Nanobody variants against a pyrimidine/purine nucleoside phosphorylase

The surface covered by this nanobody (the binder) is a stretch of beta strands and adjoining loops on a gammaproteobacterial pyrimidine/purine nucleoside phosphorylase (the target). All structures and binding effects described here are predictions from computer models, not measurements.

Target sequence: MPEINQYFDGQVVSIAYQGEHLATTVGVMQSGRYTFNTTQHETMSIIDGEVRVKFAQHTEFTRFSSGSQFQVEADSQFDIEVLRPSAYLCTYS

Starting binder sequence: QVQLQESGGGLVQAGGSLRLSCAASGSVSRIVATGWYRQAPGKQRELLASINRRGLTSYADSVKDRFTISRDNAKNTVYLQINSLKPEDTAVYYCNSDVYKSPLHRVEYWGQGTQVTVSS

Here is the predicted structure of the unmutated complex.
Amino acid sequence: MPEINQYFDGQVVSIAYQGEHLATTVGVMQSGRYTFNTTQHETMSIIDGEVRVKFAQHTEFTRFSSGSQFQVEADSQFDIEVLRPSAYLCTYS
Amino acid sequence: QVQLQESGGGLVQAGGSLRLSCAASGSVSRIVATGWYRQAPGKQRELLASINRRGLTSYADSVKDRFTISRDNAKNTVYLQINSLKPEDTAVYYCNSDVYKSPLHRVEYWGQGTQVTVSS
Repeated sequence: MPEINQYFDGQVVSIAYQGEHLATTVGVMQSGRYTFNTTQHETMSIIDGEVRVKFAQHTEFTRFSSGSQFQVEADSQFDIEVLRPSAYLCTYS
Repeated sequence: QVQLQESGGGLVQAGGSLRLSCAASGSVSRIVATGWYRQAPGKQRELLASINRRGLTSYADSVKDRFTISRDNAKNTVYLQINSLKPEDTAVYYCNSDVYKSPLHRVEYWGQGTQVTVSS
């Protein structure tokens, strides 16, 4: 059965499942600013929306829009500014 | 199965400082990160600071030069030092822990909150 995750008082919701190659979550974020903390290496693909991401120990945000992706190492952190409601797919490795 | 208890709030004069504590019990080894939030009357809950199990920290721009998050692993307690307090910092302060239940399943746990009131 797919697992449902809620973050940030329900502002971010995702569904976990086993994808063809990797464990995967698909989620939606309301506009806002969040701090995500990783346990595994993640590849996050922006399906529909627009975000800015500041990675751990970086000083600047980088923009990612629909069709783009970024990676975050295990046991790391990133700040994300969601400019408008956005959907994503995240794979874990 | 994580319980969080905040303490350290109270009434303080503008310019003063407080140290808030968030003591965790239960399945504490599964905590991925702990954050501090606040909620003023009529406002949405605001993330102020986060610390993960590797000690990485993040702060909201509004507080980054006045607030410091830290952790004492021996006591399973996360602190928020709040300095140079202003009347607009008056709010209920909540701690929140992000806990993994399984590799892809995360659950949030919240404390009951501690009131901070800053008099002018």

Residues are numbered sequentially along each chain, not by an antibody scheme. Initially, the binder's CDR2 loop lies against target T35, N37 and the D75 to D79 segment, while CDR3 follows the target's N-terminal residues from E3 to D9. Changes always refer to the binder, and each variant is compared with the parent sequence, the best design up to that point.

(1) Against the target, the S58Q/P103Q variant is predicted to perform far worse than the parent sequence. In CDR2, S58 hydrogen-bonds to target T35 and D79, whereas P103 in CDR3 only grazes target Q40. The variant has no reliable modelled placement, so its new contacts are unknown. Glutamine may be too long for the serine's site, but the two changes cannot be separated.

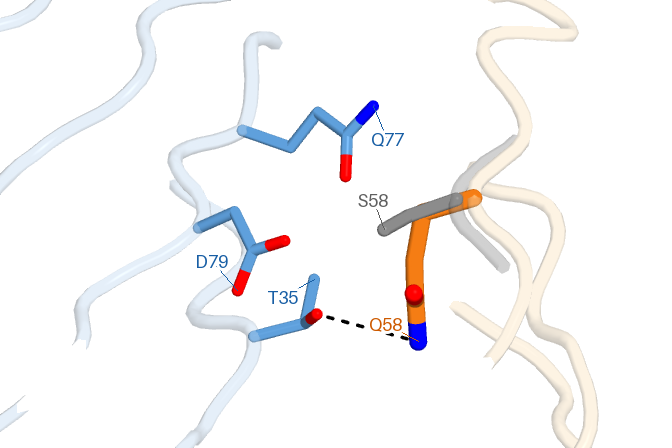
S58Q near target T35, Q77 and D79, with the old side chain in gray, the new one in orange and target residues in blue. Dashes in these pictures mark polar contacts in a single prediction; the discussion ignores those that don't recur across predictions.

(2) In silico, S58T with H105R should sharply lower affinity for the target. H105 in CDR3 hydrogen-bonds to target E3 in the parent, and the variant cannot be positioned with confidence. Arginine is a reasonable partner for glutamate, so suspicion falls on position 58, where threonine keeps the hydroxyl but adds a methyl group that may crowd target T35.

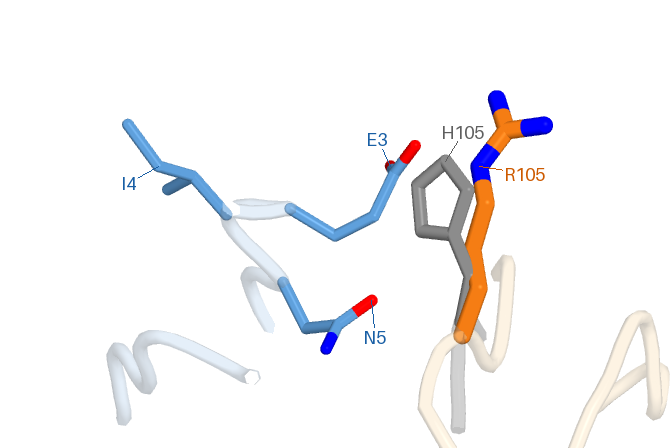
H105R beside target E3, I4 and N5.

(3) Swapped into the parent sequence, R54S, L56F, S58Q and L104V are predicted to impair binding severely. The original R54 rests against target D75, L56 against target S76 and Q77, and L104 against target A16, A23 and Y92. No dependable complex emerges. Replacement of S58 again accompanies a large loss, although any of the other changes could contribute.

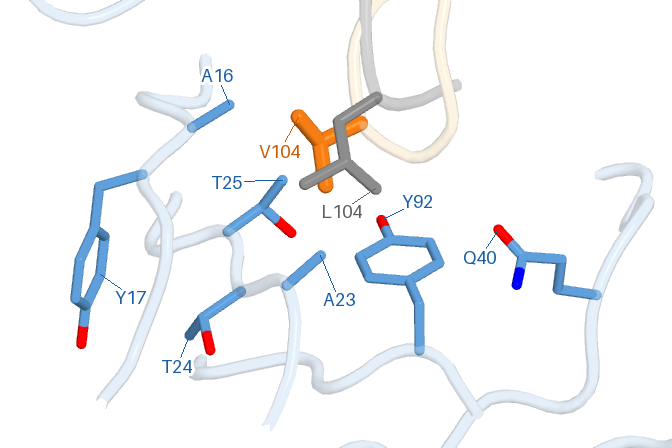
L104V among target A16, A23, T25 and Y92.

(4) The binder bearing S50Y, T57Q, H105N and E108H is expected to stick to the target less well than the parent sequence. In CDR2, Y50 still touches target T35 but lacks the serine's hydrogen bond to target N37, and position 57 stays in marginal contact with target Q77. In CDR3, N105 preserves the bond to target E3, while H108 remains against target Y7 but loses the glutamate's bonds to the backbone of target F8 and D9. The missing hydrogen bonds are the likeliest cause.

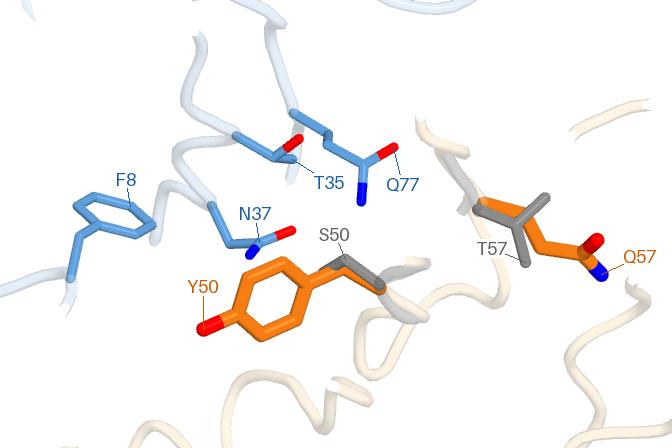
S50Y and T57Q with target F8, T35, N37 and Q77.

(5) The D98L/R106H variant is set against the parent sequence, and its predicted binding is about the same. Both changes are in CDR3. L98 meets target Y7 more fully than aspartate does. H106 touches target Y7 and T39 but gives up the arginine's hydrogen bonds to target N5 and N37. Binder H105 gains a bond to target N5, while binder V32, S50 and N52 lose contacts with target N37. Gains and losses may cancel, and the parent is retained.

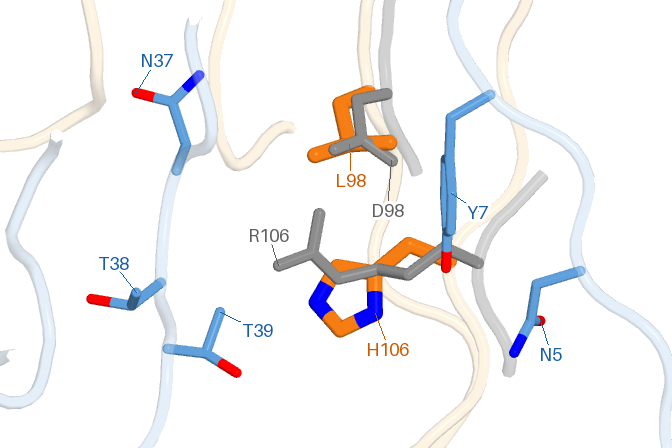
R106H and D98L near target N5, Y7, N37 and T39.

(6) Against the target, the V32Y/R54E/P103S/E108V variant performs far worse in prediction than the parent sequence. Its position on the target is unresolved, but several changes look unfavorable. Tyrosine adds bulk where CDR1 residue V32 meets target N37 and T39, E54 brings a negative charge near target D75, and valine cannot reproduce the side-chain hydrogen bonds of E108. The effect of P103S is unknown.

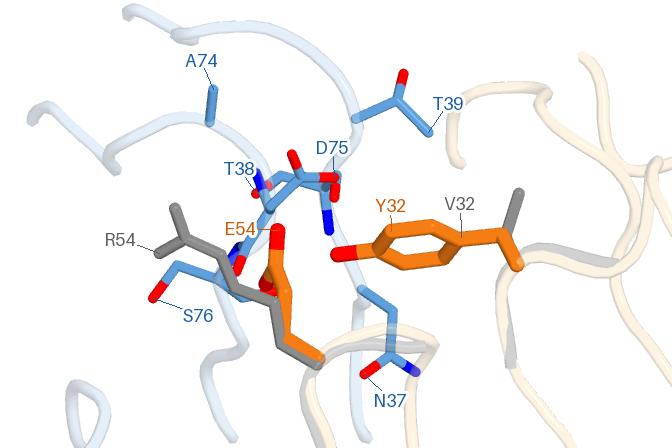
V32Y and R54E, laid onto the parent's pose, near target N37, T39, D75 and S76.

(7) In silico, S50Y, N52P, D98E and R106L together should greatly weaken affinity. Binder S50 and R106 both hydrogen-bond to target N37 in the parent, and N52 lies against it while bonding to the backbone of target S76. The model offers no trustworthy arrangement for the variant. Disturbing so much around target N37 plausibly explains the loss, and proline may also distort CDR2. D98E keeps the charge at a peripheral position.

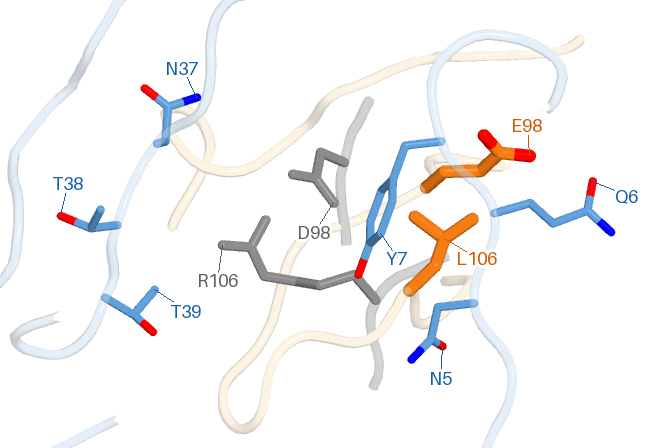
R106L and D98E near target N5, Y7, N37 and T39.

(8) Introduced into the parent sequence, R53L and L56F strongly impair predicted binding. Leucine cannot form the salt bridge that CDR2 residue R53 makes with target D75, and phenylalanine may be too bulky for the place L56 occupies against target S76 and Q77. Without a credible modelled complex, both explanations remain tentative.

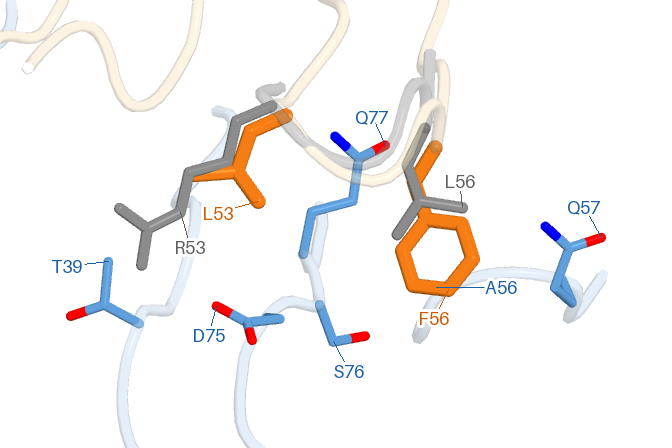
L56F and R53L with target T39, A56, D75, S76 and Q77.

(9) The binder bearing N52I, L56F, S58N and R106K is predicted to hold the target far more weakly than the parent sequence. Again, no binding geometry is established. Isoleucine removes the polar side chain facing target S76, and lysine keeps the charge of R106 but not its broad hydrogen-bonding group. Positions 56 and 58 are also enlarged, as in earlier unfavorable variants, so no single cause can be assigned.

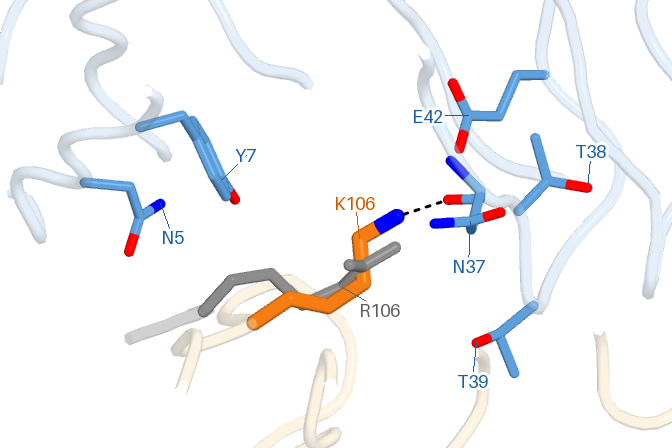
R106K near target N5, Y7, N37 and T39.

(10) Set against the parent sequence, the R53K/R106M variant shows inferior predicted binding. K53 preserves the salt bridge to target D75, but M106 only brushes target Y7, N37 and T39 and lacks the arginine's hydrogen bonds. As in variant 5, binder H105 gains a bond to target N5 while binder V32, S50 and N52 lose contacts with target N37. This time no firmer contact with target Y7 compensates, which may explain the difference.

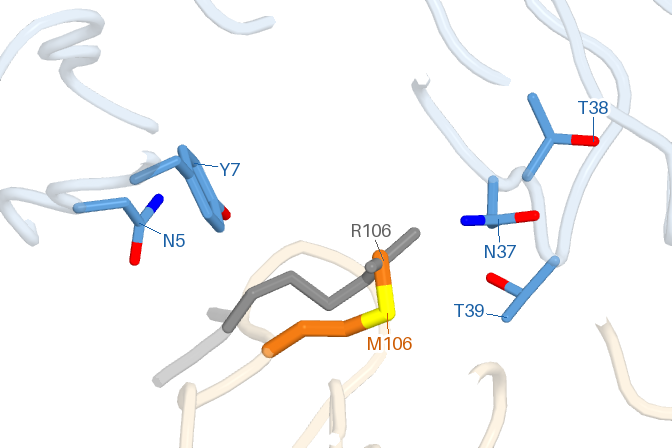
R106M near target N5, Y7, N37 and T39.

(11) Against the target, the S50N/Y100E variant is predicted to perform better than the parent sequence. N50 keeps the contact with target T35 and the hydrogen bond to target N37. In CDR3, Y100 has no consistent partner, whereas E100 lies against target T39 and hydrogen-bonds to it. Binder R53 also reaches target T39, and binder N52 trades contact with target N37 for a bond to the backbone of target D75. The new attachment at T39 may drive the gain, though neither change is tested alone. Both are carried forward.

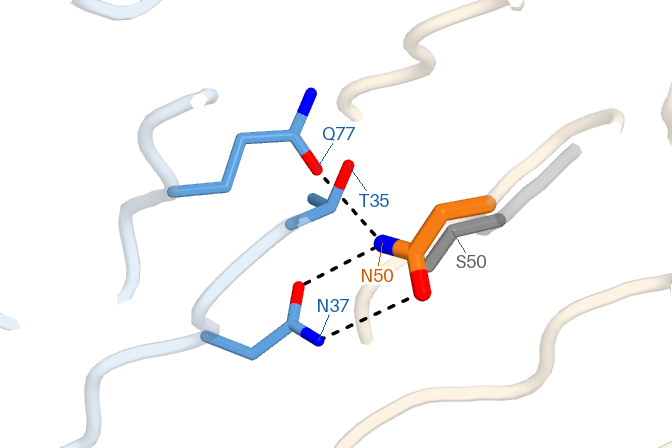
S50N with target T35, N37 and Q77.

(12) In silico, N52H with R53K should raise affinity for the target. N52 bonds to the backbone of target D75 and S76, whereas H52 sets its ring against target N37 and D75 and bonds to the backbone of target T38. K53 retains only slight contact with target T39 and D75, and the salt bridge to D75 passes to binder R54, which loses its bond to that residue's backbone. Histidine's combination of a flat ring and polar atoms probably suits this site. Both changes enter the parent sequence.

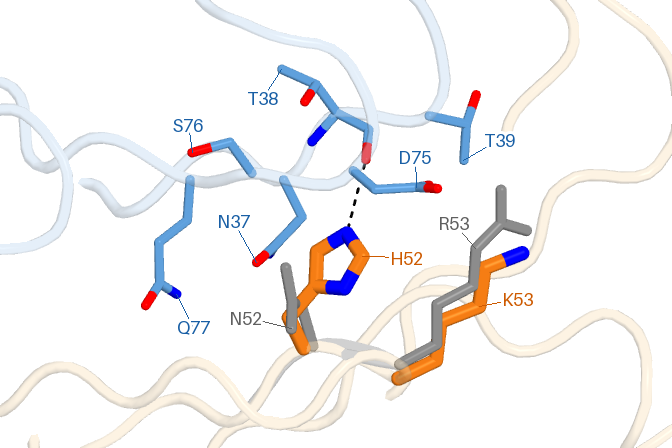
N52H and R53K near target N37, T38, T39, D75 and S76.

(13) Swapped into the parent sequence, L104S and H105R leave predicted binding essentially unaltered. S104 keeps the backbone hydrogen bond to target N5 and the contact with target Y92, but no longer reaches target A16 or A23. R105 forms a salt bridge with target E3 and hydrogen-bonds to target N5 and the I4 backbone, while binder H52 gains a bond to the backbone of target S76. Polar gains may offset the lost hydrophobic contact, and the parent is kept. Tolerance of H105R here adds to the suspicion of S58T in variant 2.

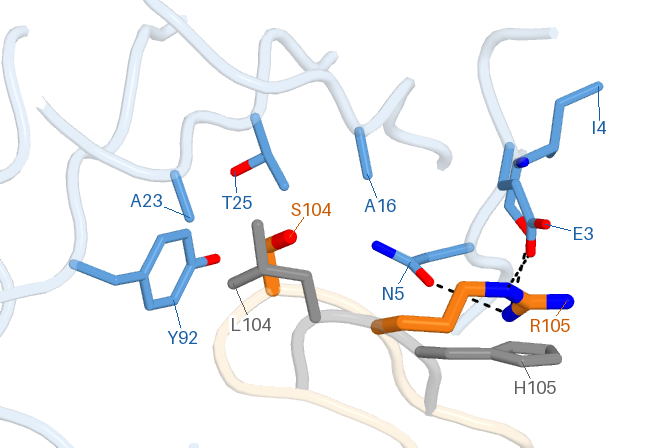
L104S and H105R with target E3, N5, A16, A23 and Y92.

(14) The binder bearing R54S, K101R, L104S and H105R is expected to stick to the target better than the parent sequence. In CDR3, K101 has no steady partner, but R101 joins R105 in forming a salt bridge with target E3. R105 also covers target A16, which the smaller S104 vacates. S54 gives up the salt bridge to target D75, yet elsewhere in CDR2, N50 gains a hydrogen bond to target Q77, H52 bonds to the backbone of target S76, and L56 reaches target A56. Comparison with variant 13 points to R54S, K101R or both, with the added pairing at E3 a plausible reason. All four changes are carried forward.

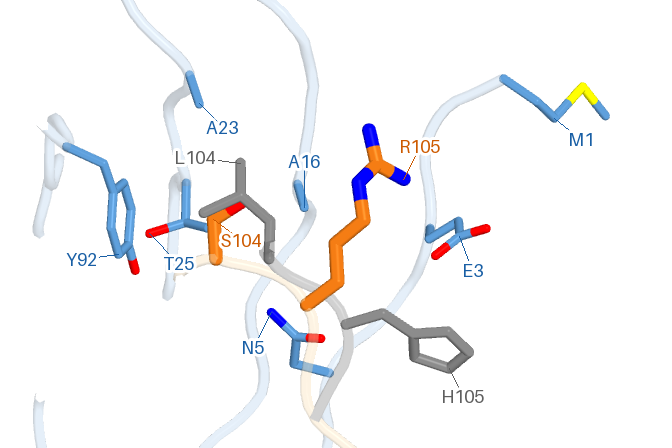
L104S and H105R with target M1, E3, N5, A16, A23 and Y92.

(15) When the H52D/K53T/L56I/E108M variant is set against the parent sequence, its predicted binding is far inferior. Its placement is too uncertain to assign contacts. Aspartate replaces the H52 ring with a negative charge near target D75, while the neighboring positive charge of K53 disappears. Isoleucine reshapes the side chain lying against target A56, Q57, S76 and Q77, and methionine is poorly equipped to bond to the backbone of target F8 and D9. Any of these could contribute.

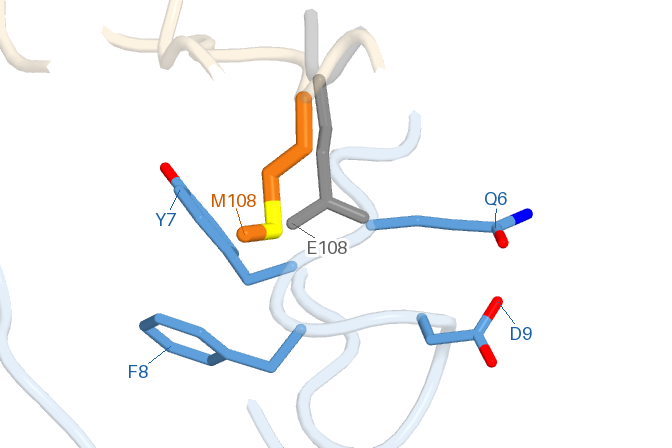
E108M, laid onto the parent's pose, beside target Q6, Y7, F8 and D9.

(16) Against the target, the S54L/S58G variant is predicted to perform far worse than the parent sequence. L54 makes fuller contact with target D75, but G58 loses the hydrogen bonds to target T35 and D79 and only skims target Q77. Binder framework residue Y37 gains contact with target F8, whereas binder L47, H52 and L56 lose interactions with target Y34, S76 and Q57, respectively. Loss of the serine hydroxyl is the likelier cause, although leucine beside a charged residue may also be unfavorable.

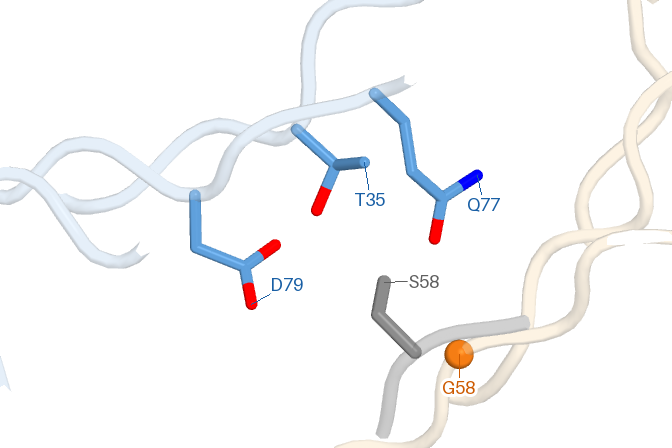
S58G with target T35, Q77 and D79.

The best design overall is variant 14, which carries S50N, N52H, R53K, R54S, Y100E, K101R, L104S and H105R. It is predicted to bind far better than the starting sequence, with a confidently modelled interface.

Final binder sequence: QVQLQESGGGLVQAGGSLRLSCAASGSVSRIVATGWYRQAPGKQRELLANIHKSGLTSYADSVKDRFTISRDNAKNTVYLQINSLKPEDTAVYYCNSDVERSPSRRVEYWGQGTQVTVSS

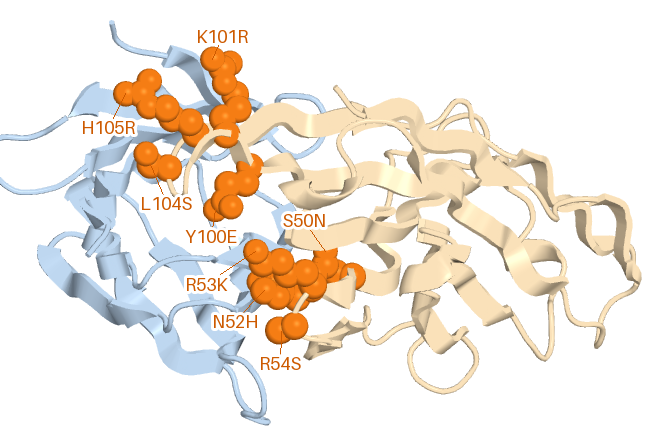
The final complex, with the target in pale blue, the binder in pale orange and side chains that differ from the start as orange spheres.

For this target, the predictions favor a largely polar interface carried by CDR2 and CDR3. In CDR2, they favor serine at position 58 for target T35 and D79. Every variant with a larger or smaller residue there fares far worse, though always alongside other changes. They also favor asparagine at 50 for target N37 and Q77, histidine at 52 between target N37 and S76, and leucine at 56. A salt bridge to target D75 appears dispensable in the final design.

In CDR3, the predictions favor glutamate at 100 for target T39, arginines at 101 and 105 for target E3, arginine at 106 across target N5, Y7 and N37, and glutamate at 108 for the backbone of target F8 and D9. Serine suffices at 104 when paired with R105. Changes to avoid, with the caution that all are tested in combination, are replacement of S58 or E108, tyrosine at 50, phenylalanine at 56, aliphatic residues at 106, and negative charges facing target D75.